Engineer: The target is a plasmid replication, integration and excision activator from Micromonosporaceae.

Its sequence is: MGRLLLDTSKVSYEVAVNPVPKLDQSGQQKFDRETKQPMWAVQLYALSEGSAEVINVTVVSPVMPAVAVRQPVVPMDLEALPWVNDRDGKVRSGVAFRASALTAMETAGV

The starting minibinder, 64 residues long, is: SIYTEKEVENITEKAVKKLTELVKKGKITIDEAIGLLEAVLDNIDHKDHDKYFKKYAKILLKLN

A model of the two together, with the target as the first chain:
């Protein structure tokens, strides 16, 4: 299943829940196998014309994204990773989101 | 949950403020706002989830 690079230019994102370490089952922070960088879990409002959603994004970055609840952001290199799990005839599916950074957007003010 | 009660209250109050803005601007309905509030609280996964949901959903319902 391929990774889908998303066009963020027509969607406004805002932090719904601040970034935290993404934890494994033992309560330790997860690290990306390829880059060896820590993983951070963040939740965003994704706002477009006629719709609003909440998405959970994994950010792979050496430091916690410096963003806070209600901060407008642009997710960099935003990818959707569709997944399907079939366990004993029970099929579950969903979409994981991954980004390399969250860039704080300048509000209309200074 | 890794969130303190103070942190949960702060996040939830800001969520309600944002969702109220979206409802008033006609971007979402009140029912959609309640669903998004639930998604935020599900992500926080606090032991008092239902308490916070009932408390703050009432605020959104008053926007009618």
């Amino acid at each position: 299943m391929g990774r889908l690079l998303l066009d963020t230019s027509k969607v406004s994102y805002e932090v719904a829940v601040n970034p935290v370490p993404k934890l494994d089952q033992s309560g330790q922070q997860k690290f990306d196998r390829e880059t060896k960088q820590p993983m951070w879990a963040v939740q965003l409002y994704a706002l477009s014309e006629g719709s609003a959603e909440v998405i959970n994004v994994t950010v792979v970055s050496p430091v916690m994204p410096a963003v806070a609840v209600r901060q407008p952001v642009v997710p960099m290199d935003l990818e959707a990773l569709p997944w399907v799990n079939d366990r004993d005839g029970k099929v579950r599916s969903g979409v994981a989101f991954r980004a390399s950074a969250l860039t704080a957007m300048e509000t209309a003010g200074v | 949950s890794i969130y303190t009660e103070k942190e949960v209250e702060n996040i939830t109050e800001k969520a309600v403020k944002k969702l109220t803005e979206l409802v008033k601007k006609g971007k979402i309905t009140i029912d959609e706002a309640i669903g998004l509030l639930e998604a935020v609280l599900d992500n926080i996964d606090h032991k008092d989830h239902d308490k916070y949901f009932k408390k703050y959903a009432k605020i959104l319902l008053k926007l009618n």

Where does it sit?

Analyst: Its helices lie against the target's strands and neighbouring loops. All the structures and binding effects here are computed predictions, with no laboratory measurement behind them. Each step makes a swap in the template, meaning the best design so far.

Engineer: The first swap is K14N, in helix 1, where the binder's Lys14 rests against the target's Val69 and Arg70. What happens?

Analyst: It is expected to enhance affinity greatly, and becomes the template. Asn14 keeps only the Val69 contact, and binder Lys18 also leaves Arg70, so less repulsion between positive charges is a likely reason. In helix 2, Asn43 and the backbone of Val40 gain hydrogen bonds to target Gln43.

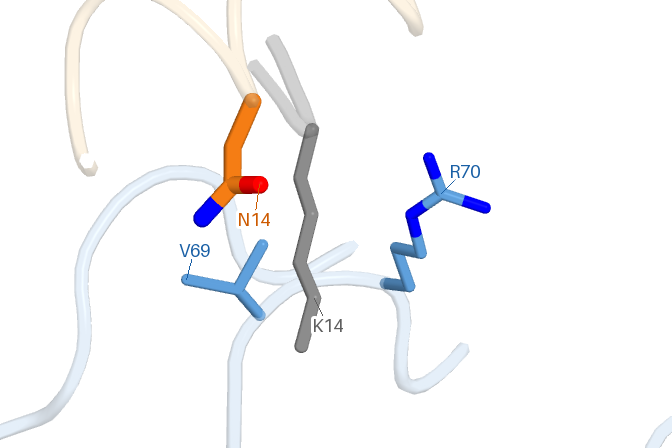
K14N beside target Val69 and Arg70, with the old side chain gray, the new one orange and target residues blue. Each close-up shows one of several predicted models, with close polar atoms joined by dashes; the discussion ignores those that don't recur across predictions.

Engineer: What about N43K, replacing the asparagine that hydrogen-bonds to target Gln43?

Analyst: That is a far poorer predicted binder. It has no reliable placement on the target, perhaps because a long, charged lysine cannot reproduce the short amide's bond.

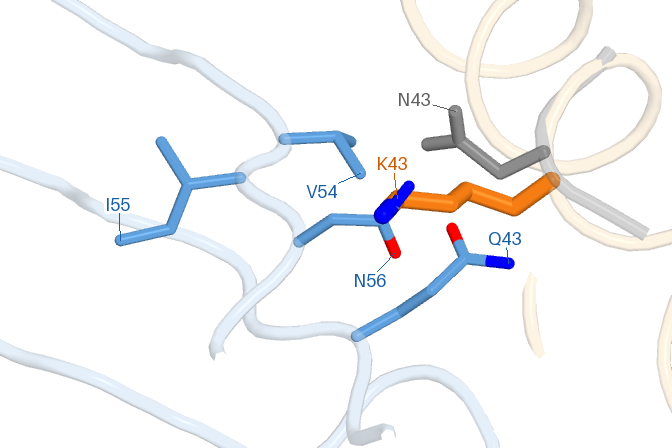
N43K laid onto the template's pose, near target Gln43, Val54 and Asn56.

Engineer: And N14R, where the binder's asparagine touches target Val69?

Analyst: It is expected to hurt badly, and the binding pose becomes uncertain. Like the original lysine, arginine brings positive charge toward target Arg70, which probably repels it.

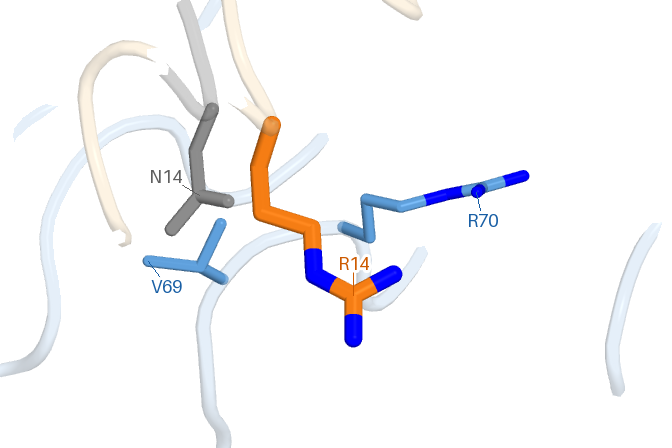
N14R with target Val69 and Arg70.

Engineer: Ile44 in helix 2 only grazes target Gln43. How does I44Y fare?

Analyst: It is far inferior by the score. Tyr44 finds no lasting partner, and binder Val40 and Asn43 lose their hydrogen bonds to Gln43. The bulky ring may disturb how the helix sits.

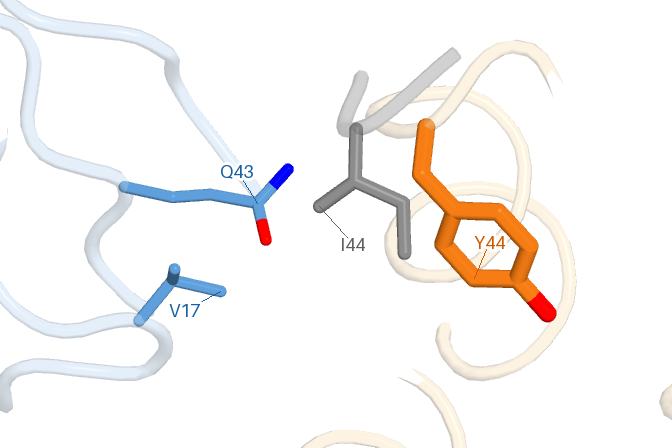
I44Y with target Val17 and Gln43.

Engineer: N43E puts an acid in place of the amide bonded to target Gln43. What follows?

Analyst: Predicted affinity falls sharply. The binder shifts, its Glu43 hydrogen-bonds to target Trp83, and its Leu36 and Ala39 come off target Val54. The new bond apparently cannot repay the loss of the original fit.

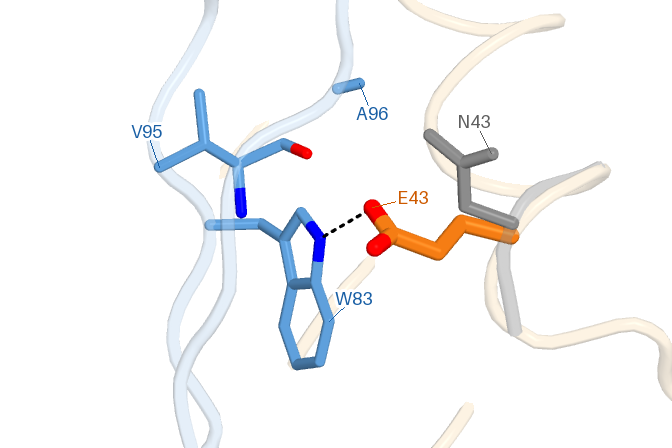
N43E with the old binder laid onto the new pose, near target Trp83, Val95 and Ala96.

Engineer: Lys18 in helix 1 forms a salt bridge with target Glu14 and leans on Tyr45. What does K18R do?

Analyst: It gives a better predicted binder and is carried forward. Arg18 keeps the bridge and touches target Arg70 instead of Tyr45, despite their like charges. Binder Leu19 now meets Tyr45, Glu32 meets target Ala52, and Lys17 is no longer close to Arg70. Arginine's broad charged tip may hold the bridge while allowing better packing nearby.

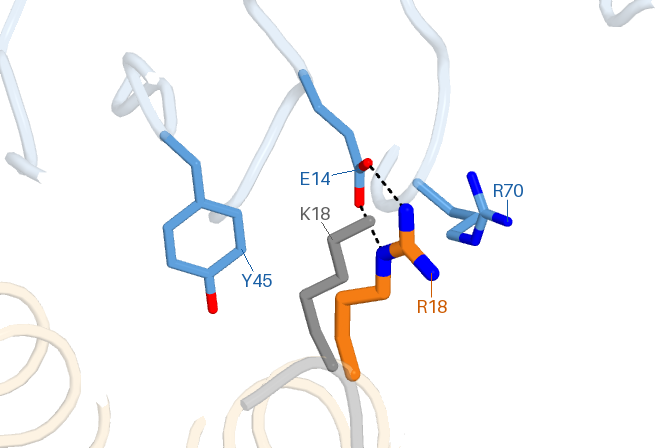
K18R with target Glu14, Tyr45 and Arg70.

Engineer: Val16 in helix 1 has no consistent contact with the target. Does V16I matter?

Analyst: The two are level by the score, so valine stays. Ile16 has no steady partner either, which probably explains why the extra carbon matters so little.

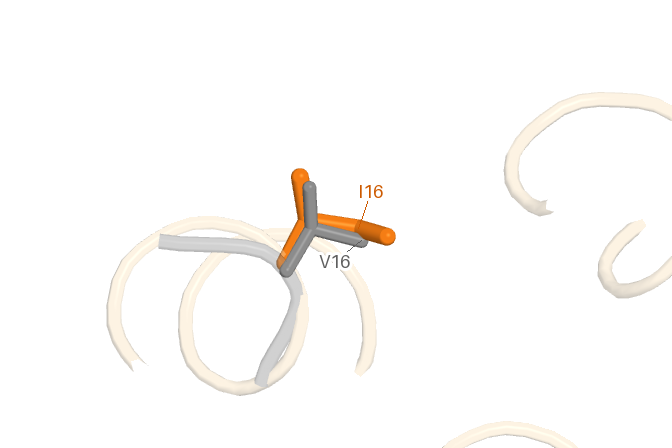
V16I, with no target residue near enough to draw.

Engineer: How about I44E, at the isoleucine that brushes target Gln43?

Analyst: It is expected to reduce affinity severely, and no dependable pose emerges. Taken with the tyrosine result, this suggests that isoleucine's size and hydrophobicity support the binder's shape, despite little direct contact.

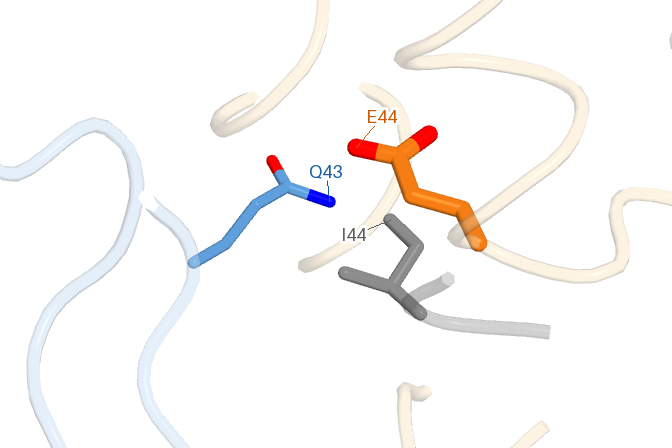
I44E with target Gln43.

Engineer: N43Y trades the amide bonded to target Gln43 for an aromatic ring. What is the result?

Analyst: A much poorer predicted binder. Tyr43 touches the target's Val17, Val42, Gln43 and Asn56 and hydrogen-bonds to the Val42 backbone, while binder Ala39 gains a backbone bond to Gln43. However, the asparagine's bond is gone and binder Leu36 leaves target Val54, losses that seem to outweigh the additions.

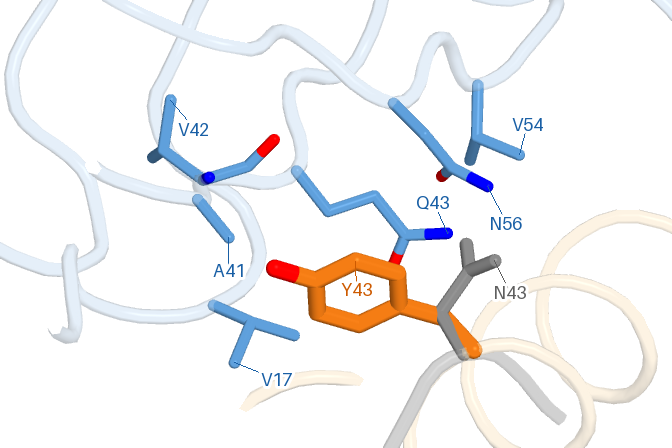
N43Y among target Val17, Val42, Gln43 and Asn56.

Engineer: Tyr3, in the binder's opening loop, lightly touches target Val17 and Val20. What of Y3L?

Analyst: Predicted affinity is about unchanged, and the template keeps tyrosine. Leu3 makes no stable contact and binder Ile2 loses target Val20, suggesting that this loop contributes little.

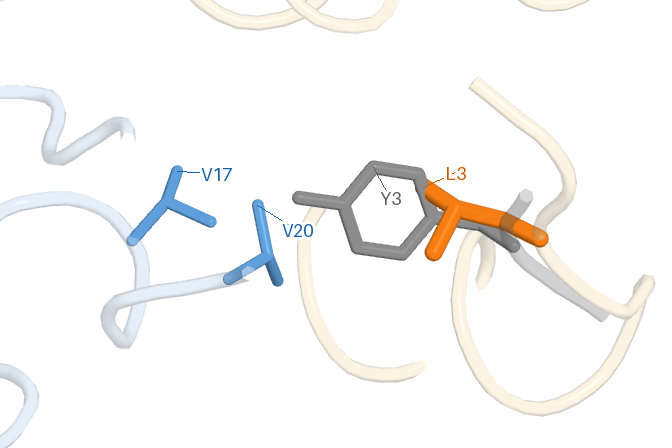
Y3L with target Val17 and Val20.

Engineer: Glu21 in helix 1 just reaches target Arg70. How does E21D compare?

Analyst: By the score it is far inferior. Asp21 has the same charge but no persistent target contact. It is probably too short to reach Arg70, though such a light contact hardly explains so large an effect.

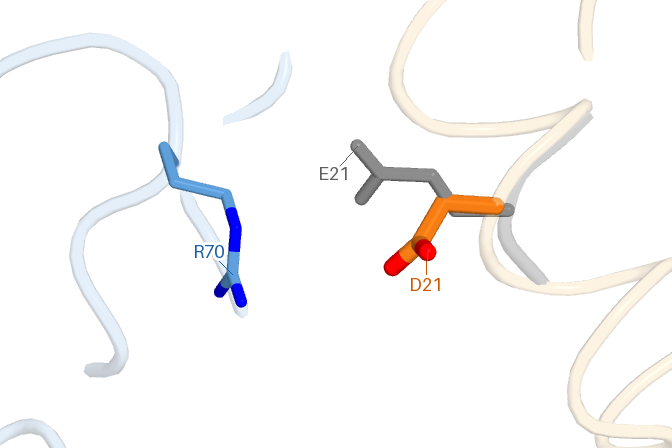
E21D with target Arg70.

Engineer: And N43D, exchanging the amide bonded to target Gln43 for an acid of similar size?

Analyst: It is expected to hurt greatly, and the binder cannot be placed with confidence. Aspartate adds a charge and lacks the amide's hydrogen-bond donor, so shape alone seems insufficient here.

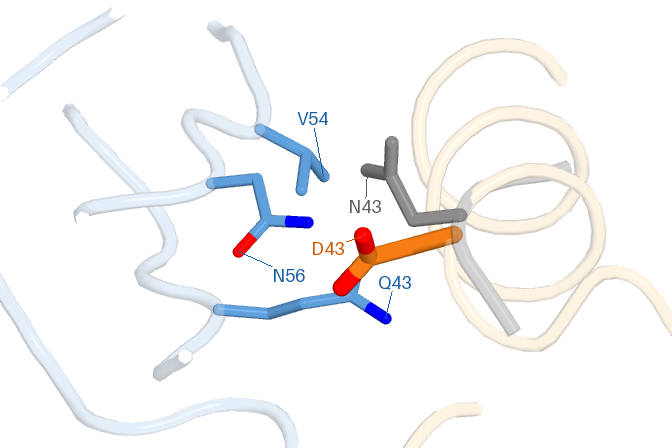
N43D laid onto the template's pose, near target Gln43, Val54 and Asn56.

Engineer: Val40 in helix 2 sits against target Val54, with a backbone bond to Gln43. What does V40Q bring?

Analyst: A large drop in predicted affinity. Gln40 touches target Val17 and hydrogen-bonds to Gln43, Tyr45 and the Ala16 backbone, but binder Asn43 abandons Gln43 for target Asn56. That disruption, and the cost of burying a polar group, may outweigh the new bonds.

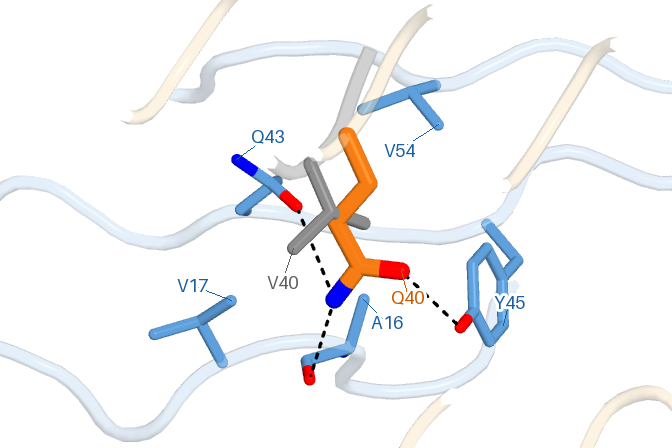
V40Q among target Ala16, Val17, Gln43, Tyr45 and Val54.

Engineer: Glu32 in helix 2 rests on target Ala52. What happens with E32Y?

Analyst: It is a comparable predicted binder and is not kept. The pose is different, with Tyr32 against the target's Glu34, Glu79 and Arg98 and hydrogen-bonded to Glu79. The tie therefore says little about tyrosine at the original site.

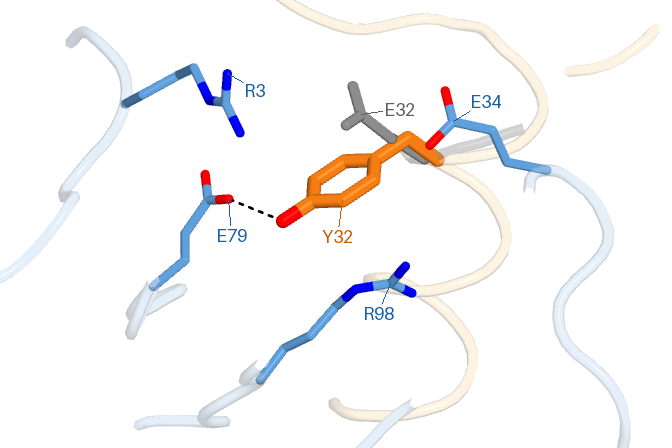
E32Y with the old binder laid onto the new pose, near target Glu34, Glu79 and Arg98.

Engineer: Leu36 in helix 2 lies across target Tyr45, Ala52, Glu53 and Val54. What about L36P?

Analyst: It is expected neither to help nor to hurt, and leucine stays. Pro36 keeps only Ala52, which binder Glu32 loses. Meanwhile binder Ile28 reaches target Ser51 and Ala52, and Arg18 reaches Tyr45. Proline usually strains a helix, so these gains may be compensating.

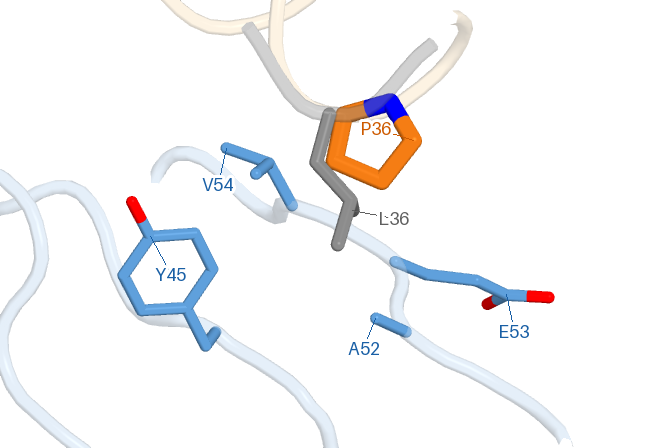
L36P with target Tyr45, Ala52, Glu53 and Val54.

Engineer: Binder Arg18 bridges to target Glu14 and touches Arg70. How does R18V do?

Analyst: It is a far poorer predicted binder. Val18 contacts target Tyr45 and Arg70, and helix 2 adds contacts with Tyr45 and Asn56. The missing salt bridge is the likely cause.

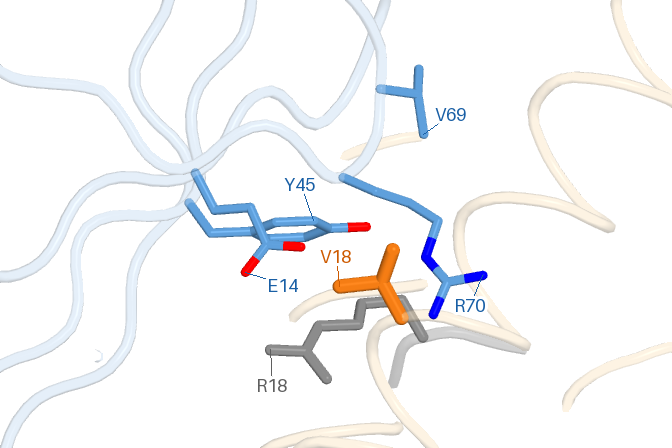
R18V with target Glu14, Tyr45 and Arg70.

Engineer: And R18I, replacing that same partner of target Glu14?

Analyst: Inferior by the score, though less so than valine. Ile18 also meets target Tyr45 and Arg70, and its larger surface may recover a little of what the bridge supplies.

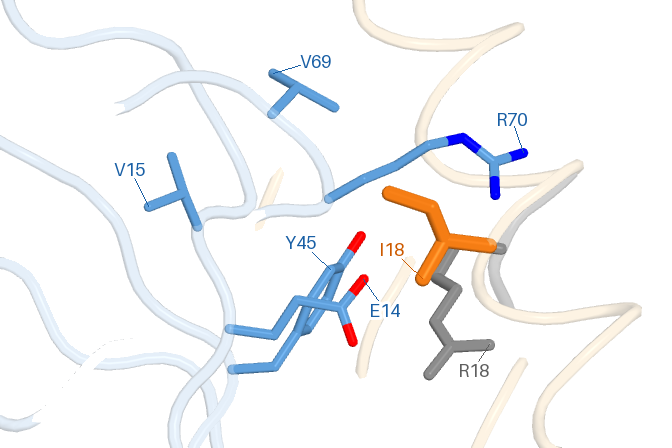
R18I with target Glu14, Tyr45 and Arg70.

Engineer: What if R18P replaces the bridging arginine?

Analyst: That is expected to reduce affinity steeply. Pro18 touches only target Arg70, although binder Val40 gains Tyr45. The bridge is lost again, and proline may also distort helix 1.

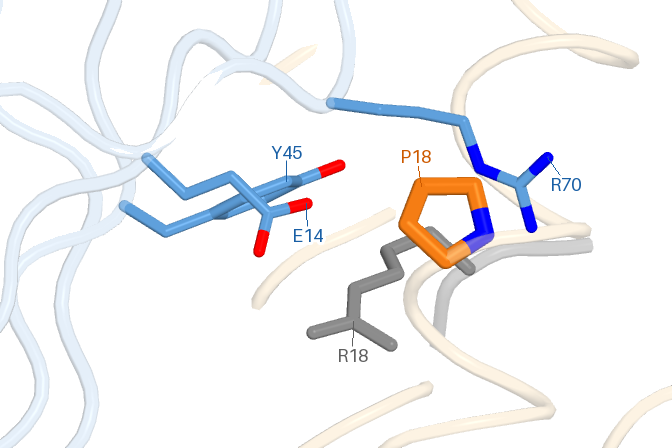
R18P with target Glu14, Tyr45 and Arg70.

Engineer: E32Q turns the glutamate on target Ala52 into an amide. What does that do?

Analyst: It is expected to help, and joins the template. Gln32 rests on Ala52 just as glutamate does, so the contacts do not explain the gain.

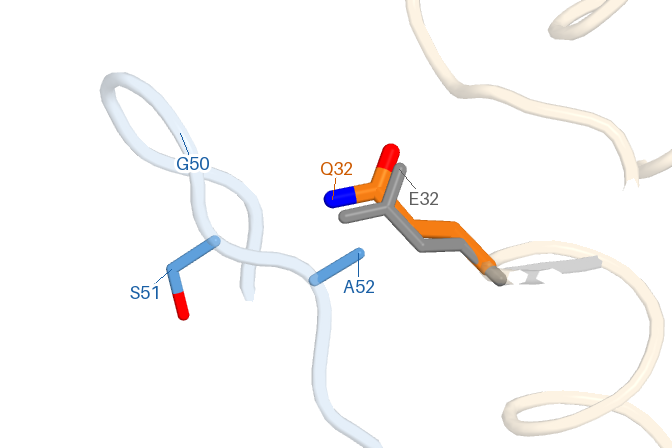
E32Q with target Gly50, Ser51 and Ala52.

Engineer: Which design is best overall?

Analyst: K14N/K18R/E32Q, a far better predicted binder than the start, with a confidently modelled interface.

Its sequence is: SIYTEKEVENITENAVKRLTELVKKGKITIDQAIGLLEAVLDNIDHKDHDKYFKKYAKILLKLN

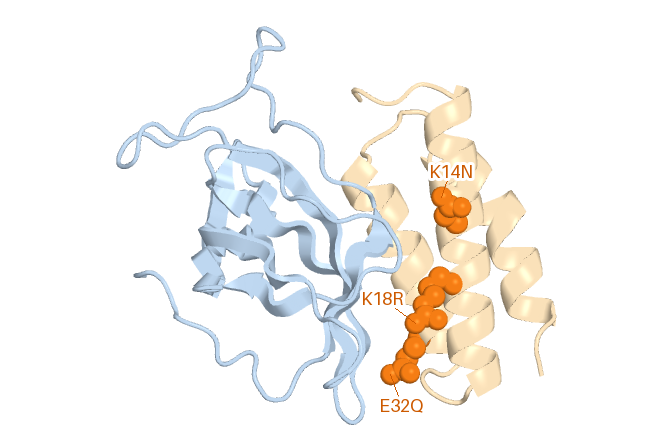
The whole final complex, with the target pale blue, the binder pale orange and side chains that differ from the start as orange spheres.

Engineer: So what does this target want from a binder?

Analyst: On helix 1, the predictions favor neutral asparagine at 14, arginine at 18 to pair with target Glu14, and glutamate at 21, long enough for a salt bridge with target Arg70 in the final design. Binder Ile11 and Leu19 add hydrophobic packing on target Val17 and Tyr45.

On helix 2, they favor small, hydrophobic Val40 and the short amide of Asn43, both hydrogen-bonded to target Gln43, the valine through its backbone. They also favor Ile44 alongside and Gln32 on target Ala52. Leu36 covers the strand around target Val54, though proline is tolerated there.

They disfavor positive charge at binder position 14, nonpolar residues at 18, a shorter acid at 21, glutamine at 40, and charged or aromatic replacements at 43 and 44. Extra contacts are not expected to help when they cost the pairings with the target's Glu14 or Gln43.